The target, an Orn/DAP/Arg decarboxylase 2 N-terminal domain-containing protein from Actinomycetes: MTSAVDAAIDDPLPPSVPRNAGHSVPAAALRDRRTANWVRSHGISVTACDDRDLDLVRSNGIRSRQVIFRCPAAPATLRRADDLGVSRFVVTTGAQLTRLATCAGRNHYVYLDDDAPLMLGDPKVKVIGLHTRVDDQDWAGSAQKLVARSAVLLACGSMVRRIMLSGGPVELWLDVNCDRARQIVADVDAAVRAEAEYWHVPAPAVSMAALSTGN

The starting binder, a nanobody of 122 residues: EVQLVESGGGLVQPGGSLRLSCAASGFTFSTALMGWFRQAPGQEREFVAWIIIRFDDTYYSDSAKGRFTISRDNAKNTVYLQMNSLKPEDTGVYFCAKKNPSARSLDGMISWGQGTQVTVSS

A model of the two together, with the target as the first chain:
Amino acid sequence: MTSAVDAAIDDPLPPSVPRNAGHSVPAAALRDRRTANWVRSHGISVTACDDRDLDLVRSNGIRSRQVIFRCPAAPATLRRADDLGVSRFVVTTGAQLTRLATCAGRNHYVYLDDDAPLMLGDPKVKVIGLHTRVDDQDWAGSAQKLVARSAVLLACGSMVRRIMLSGGPVELWLDVNCDRARQIVADVDAAVRAEAEYWHVPAPAVSMAALSTGN
Amino acid sequence: EVQLVESGGGLVQPGGSLRLSCAASGFTFSTALMGWFRQAPGQEREFVAWIIIRFDDTYYSDSAKGRFTISRDNAKNTVYLQMNSLKPEDTGVYFCAKKNPSARSLDGMISWGQGTQVTVSS
């Protein structure tokens, strides 16, 4: 179920989200000192998207292996993330894939976002998963669509073992007593298993990525 | 009993357009994964486009993106490939494809049409 890469990077969250493959919080959440300490001490993944986020990552002692970088349009910020040792990325364009492929020597692990081109066989860019942002609270439907997309990739000769769903505030995922988060995970797990069985693809491991409230 | 019949191929000058059709039967069209592949002489078949009909989600190869559009008509059980700004490199036999959701063998993972020839020549 969980890949070796996923198991090595993500520590489990508190019991409010049992059985999912991991969580990530936005870098903006690190401004809260309790959250930053908790994220660092439990090895929780951090989603970063710009230079300010990378500053927060560095100033709070977050290890690069905890970071998932959402590639911005700006190539200089992408190079900075790579220079800091970030190895996991969410990619939305072919230009971003090309830039990662030309970075020095390092393997880059990539989630393909909804609009990214299908990547086939680049030795320096390893597609490990698919990503979508969950709109309209349709968690199970979003997961179902990503599993169906993994069937497309398999038909093109690429096996994808991970999906990442971005949505919900940090409080949804960090509250140990949140029955809503537990129900979302159960619904997603059921949808993933059913759709994977339908297409005869391996059921991917699921990650939940909290979003910033924008406050 | 899966049948995929391509049409619309032909000879066209560079910069021109063609619309390919794939009439499908023998399965539930509305829930299928369907697409187009192409094969130049001496080359392996290469992916061009897929559509997940249930979600109306489309996917393209790098060479097709921006120039080709896959679409469907559920009433006619037909998938289309609109090809614009054609280049000599687009020359080849174009195959309609369907991924079998319950296939048990590698040979049965994809059902193929007979193909339609597209030639782009100056």

The site combines a helical surface of the target, including A148, R149, V152, E195 and W199, with a loop running from D114 to L120. It offers hydrophobic side chains, charged groups and exposed backbone. Residues are numbered sequentially along each chain, without an antibody numbering scheme. All structures here are computed models, and every binding outcome is a prediction drawn from them rather than a measurement.

Problem: In the binder's CDR2, Y59 rests against the target's L118, R149 and V152. How does Y59R compare with the starting design?

Solution: It scores above the start and becomes the current lead. R59 hydrogen-bonds to the backbone of target D114 and touches L118 and R149. Elsewhere, binder D57 gains a salt bridge to R149. These polar contacts probably outweigh the cost of bringing two arginines close together.

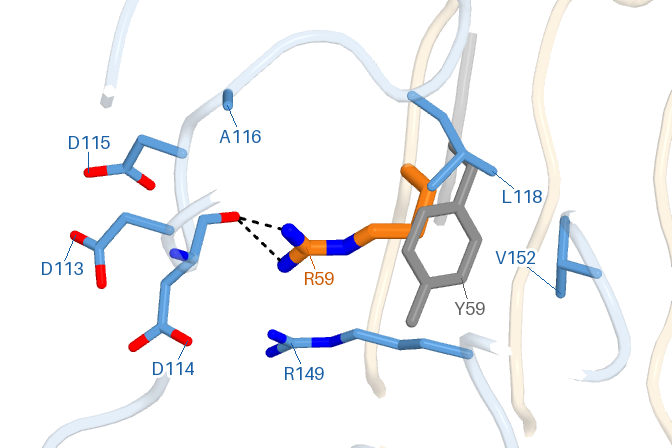
Y59R near target D114, L118 and R149, with the old side chain gray, the new one orange and target residues blue. Only one of the repeated predictions is pictured each time, with dashes for its possible hydrogen bonds; the description keeps to bonds found in a majority of the models.

Problem: R54, also in CDR2, forms a salt bridge with target E195. What does R54Y do?

Solution: Predicted binding is far weaker, and the candidate cannot be placed reliably on the target. Tyrosine has no positive charge to offer the glutamate, so the missing salt bridge is the likely cause.

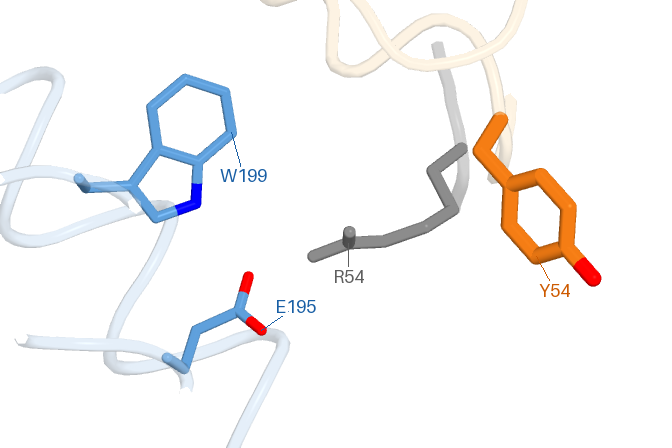
R54Y laid onto the earlier design's pose, beside target E195 and W199.

Problem: In CDR3, R104 lies against target H200. How does R104P fare?

Solution: It scores about level with the current lead and is not kept. Proline makes no consistent contact with the target, which suggests that the arginine's contact with H200 contributes little.

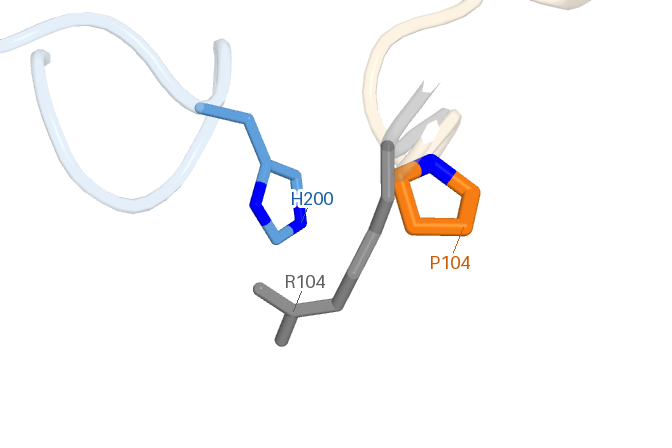
R104P with target H200.

Problem: R54L puts an aliphatic side chain where the binder's arginine pairs with target E195. What happens?

Solution: Predicted affinity decreases sharply. L54 only grazes target Q144, and a shorter, hydrophobic side chain apparently finds nothing here to replace the charge pair.

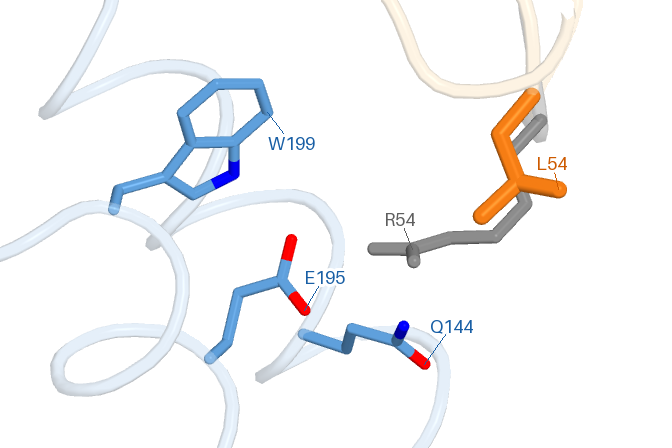
R54L with target Q144, E195 and W199.

Problem: D57 in CDR2 touches target K145 and forms a salt bridge with R149. What is the effect of D57Y?

Solution: The candidate scores far below the current lead, and its position on the target is uncertain. A bulky neutral ring is probably a poor substitute for a carboxylate beside these basic residues.

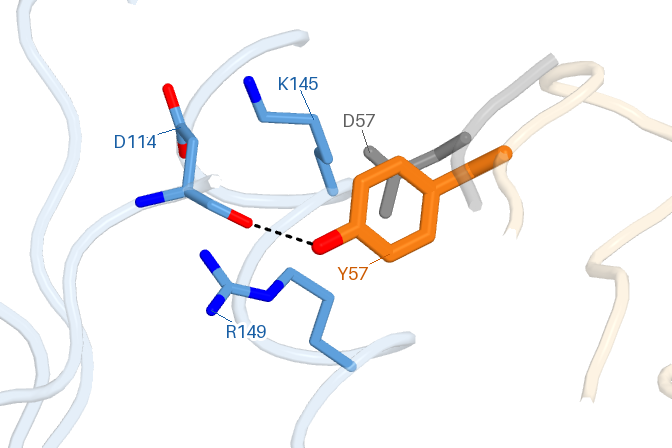
D57Y with target D114, K145 and R149.

Problem: R54H offers a polar ring in place of the arginine that meets target E195. How does it compare?

Solution: Predicted binding is much weaker, with no dependable bound arrangement. Histidine is shorter than arginine and mostly uncharged at neutral pH, so it probably cannot maintain the salt bridge any more than tyrosine or leucine can.

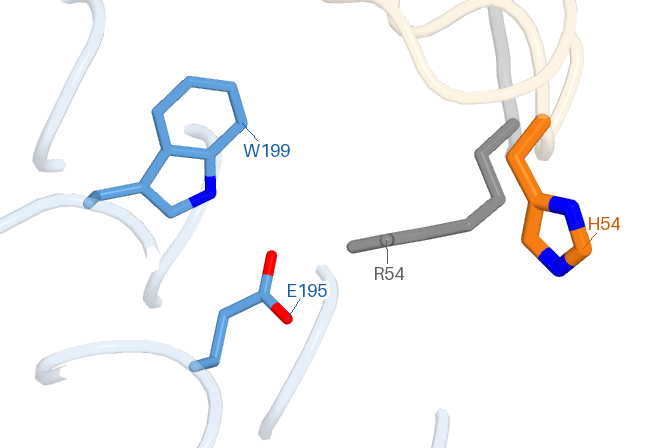
R54H with target E195 and W199.

Problem: D57W places an indole where the binder's aspartate contacts target K145 and R149. What follows?

Solution: Predicted affinity decreases greatly, and no convincing complex emerges. Aromatic rings can interact favorably with cations, but that possibility does not seem to make up for the lost negative charge and added bulk.

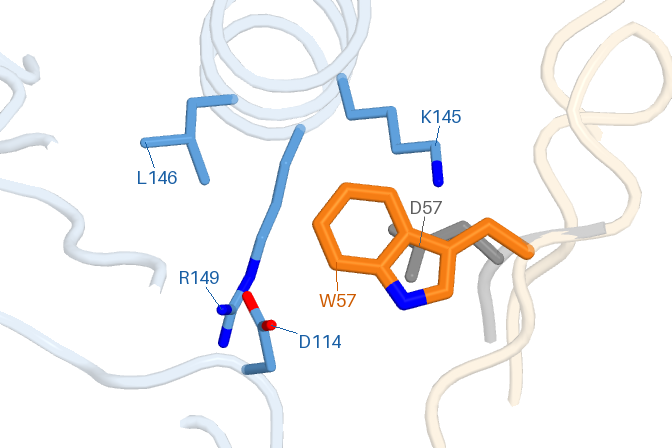
D57W with target D114, K145, L146 and R149.

Problem: In CDR1, L33 sits against target V152 and W199. What does its isomer do in L33I?

Solution: Predicted binding is stronger, and this candidate becomes the current lead, carrying L33I/Y59R. I33 touches the same target residues, while binder R59 no longer rests against D114. Branching nearer the backbone may suit this hydrophobic patch, but the contacts do not explain the gain.

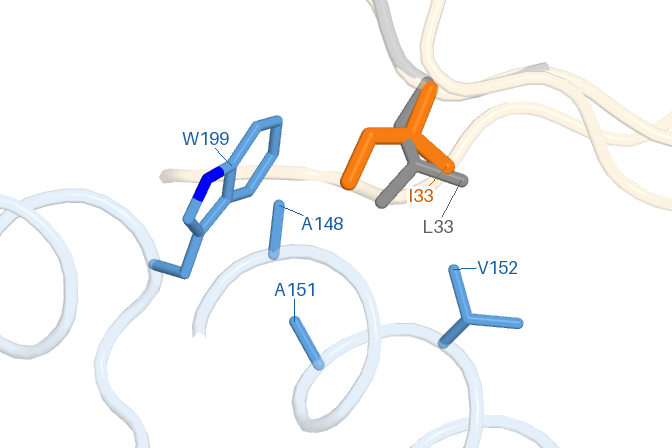
L33I with target A148, A151, V152 and W199.

Problem: D57N turns the binder's partner for target R149 from an acid into an amide. How does it score?

Solution: It falls far below the current lead, and the model gives no trustworthy placement. Asparagine is nearly the same size as aspartate, so this result points to the charge itself as the important feature.

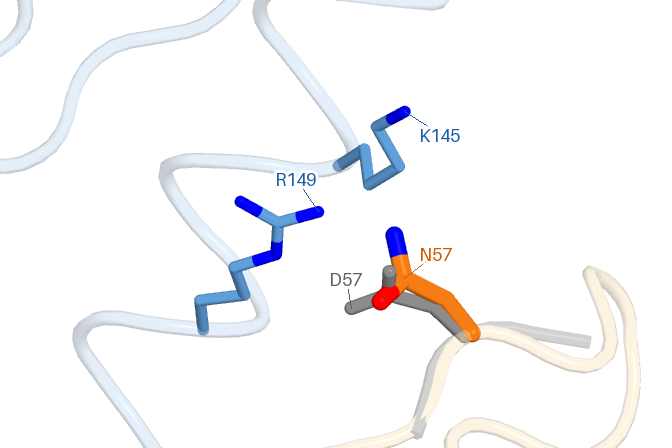
D57N laid onto the earlier design's pose, beside target K145 and R149.

Problem: T31 in CDR1 lightly brushes target Y198 and W199. What comes of T31M?

Solution: Predicted affinity is essentially unchanged, and T31 stays. Despite its length, methionine makes the same glancing contacts, as might be expected at the rim of an interface.

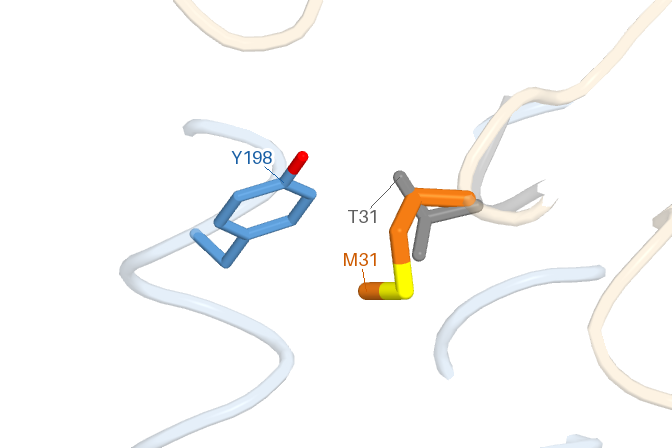
T31M with target Y198.

Problem: In the current lead, R59 hydrogen-bonds to the backbone of target A116 and lies against the positively charged R149. What does the reversion R59Y do?

Solution: Predicted binding is weaker, so arginine remains. Y59 contacts target L118 and L153 but makes no hydrogen bond to the loop. That bond seems to be worth more than the ring's hydrophobic contacts and the relief of charge repulsion.

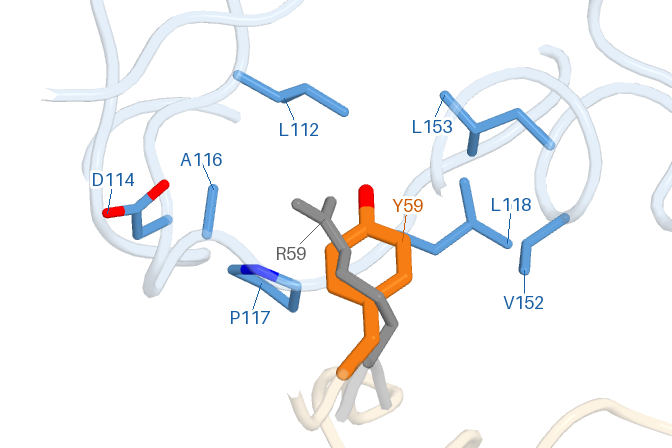
R59Y with target D114, A116, L118 and L153.

Problem: K99 in CDR3 now lies against target A151, A155 and W199. How does K99I fare?

Solution: Predicted affinity increases, making L33I/Y59R/K99I the current lead. I99 settles against target V152, and binder W50 gains contacts with L118, R149 and L153, although some others, such as binder F47 with target C156, are lost. Isoleucine plausibly suits this nonpolar surface because it avoids partly burying a charge that has no acidic partner.

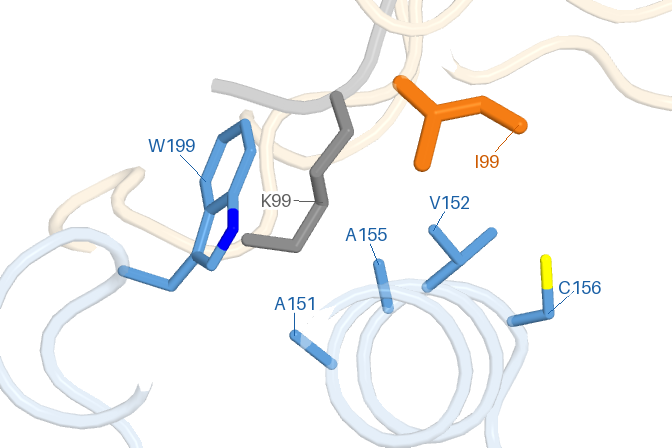
K99I with target A151, V152, A155, C156 and W199.

Problem: P101 in CDR3 contacts target A151, A155 and W199. What happens with P101L?

Solution: The candidate scores below the current lead. L101 meets target Y198 and W199 and forms a backbone hydrogen bond with H200, but leaves the alanines, while binder W50 loses target L153. The new contacts apparently do not compensate for proline's compact fit or its restraint on the loop.

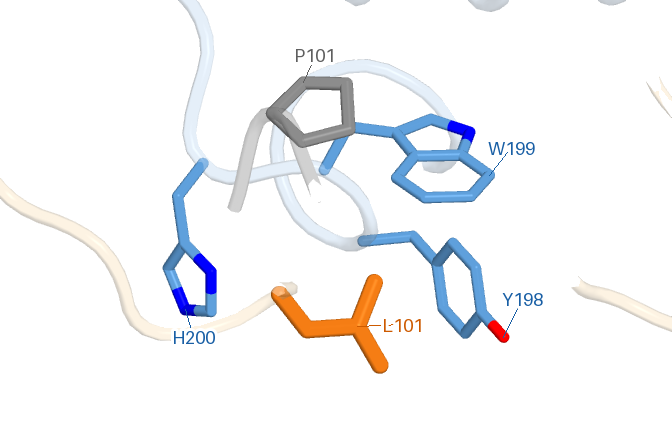
P101L, with the old binder laid onto the new pose, beside target Y198, W199 and H200.

Problem: With I99 in place, binder R59 hydrogen-bonds to the backbone of target D113 and A116 and touches D114, L118 and R149. How does R59Y compare in this setting?

Solution: Predicted affinity decreases, and R59 is retained. Tyrosine rests on target R149 and V152 without bonding to the backbone, and binder W50 loses its contacts with L118, R149 and L153. Arginine's reach to the target backbone again looks like its advantage.

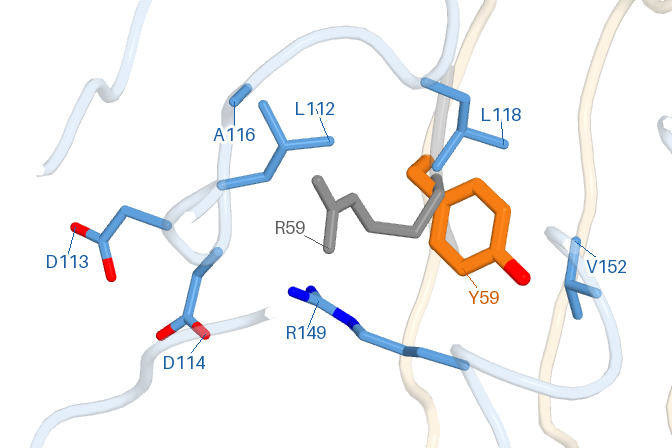
R59Y with target D113, A116, L118, R149 and V152.

Problem: Binder D57 still forms its salt bridge with target R149. What does the longer amide of D57Q do?

Solution: Predicted binding is far weaker. Q57 touches target K145, but the salt bridge is gone. Both amides and both aromatic replacements lack the negative charge, which is the simplest explanation for their shared outcome.

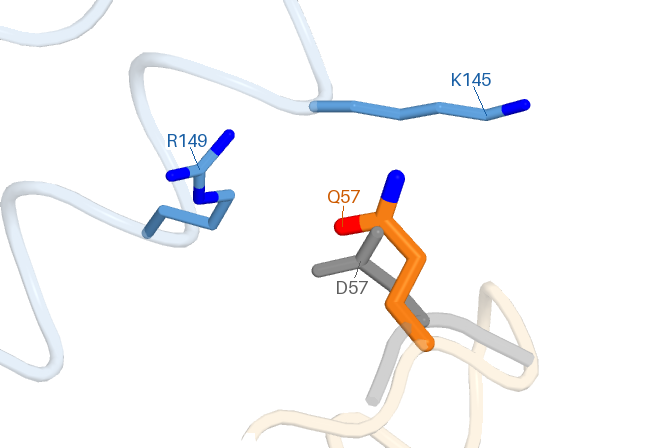
D57Q with target K145 and R149.

Problem: S102 in CDR3 hydrogen-bonds to the backbone of target W199. What is the effect of S102K?

Solution: The candidate scores about the same as the current lead and is not carried forward. K102 lies along target Y198, W199 and H200, and this broader contact may roughly offset the lost hydrogen bond.

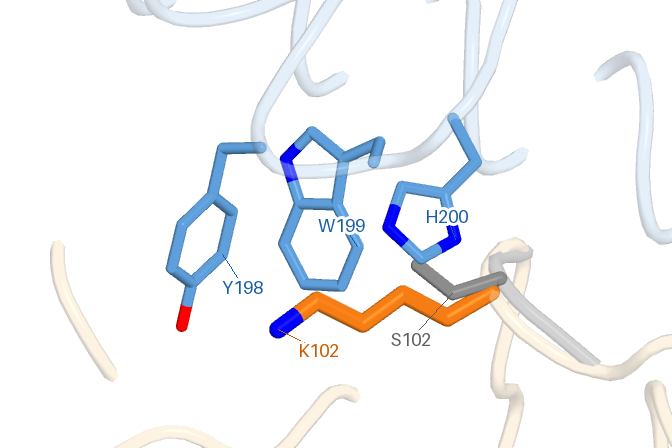
S102K with target Y198, W199 and H200.

Problem: P101V puts a small branched side chain where the binder's proline meets target A151, A155 and W199. How does it fare?

Solution: Predicted binding is weaker. V101 keeps those contacts and adds target V152, but binder S102 loses its hydrogen bond to the W199 backbone. Taken with the leucine result, this suggests that proline helps by shaping CDR3, which hydrophobic contact alone does not reproduce.

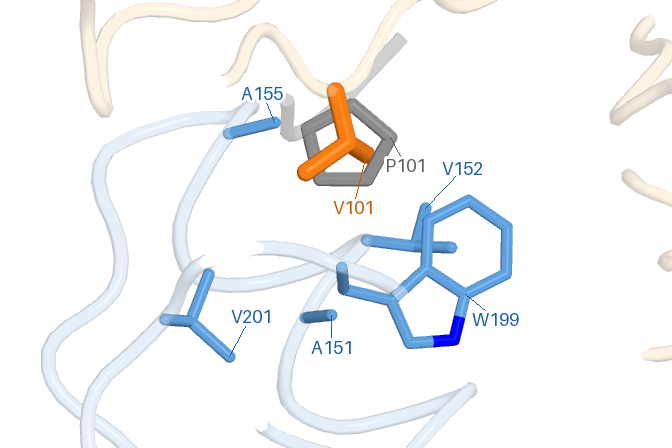
P101V with target A151, V152, A155, W199 and V201.

The best design in the series carries L33I/Y59R/K99I. It scores far above the start, and its interface is predicted with confidence.

Its sequence: EVQLVESGGGLVQPGGSLRLSCAASGFTFSTAIMGWFRQAPGQEREFVAWIIIRFDDTRYSDSAKGRFTISRDNAKNTVYLQMNSLKPEDTGVYFCAKINPSARSLDGMISWGQGTQVTVSS

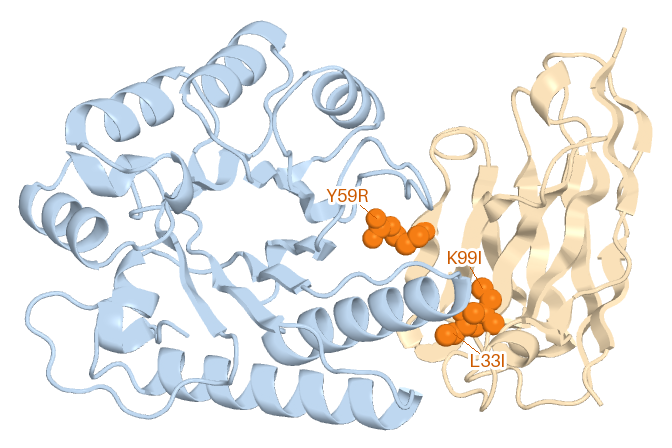
The whole final complex, with the target pale blue, the binder pale orange and the side chains that differ from the start shown as orange spheres.

Against this target, the predictions most strongly favor matched charges in CDR2: arginine at binder position 54 for target E195, and aspartate at 57 for target R149. Every replacement tried at either position brings a large drop in predicted affinity, although none preserves the charge, so lysine at 54 and glutamate at 57 remain untested. At 59, arginine is favored over tyrosine in each setting, probably because it can donate hydrogen bonds to the target backbone around D113 to A116.

On the hydrophobic surface around target V152 and W199, the predictions favor isoleucine at binder positions 33 and 99, and proline at 101. Binder F47, W50, I52 and F55 supply further packing in the model, though no candidate tests them. The substitutions tried at 31, 102 and 104 make little difference. The choices to avoid, according to these predictions, are neutral residues at 54 or 57, a lysine at 99 facing the nonpolar patch, and an aliphatic replacement for P101, even one that touches more of the target.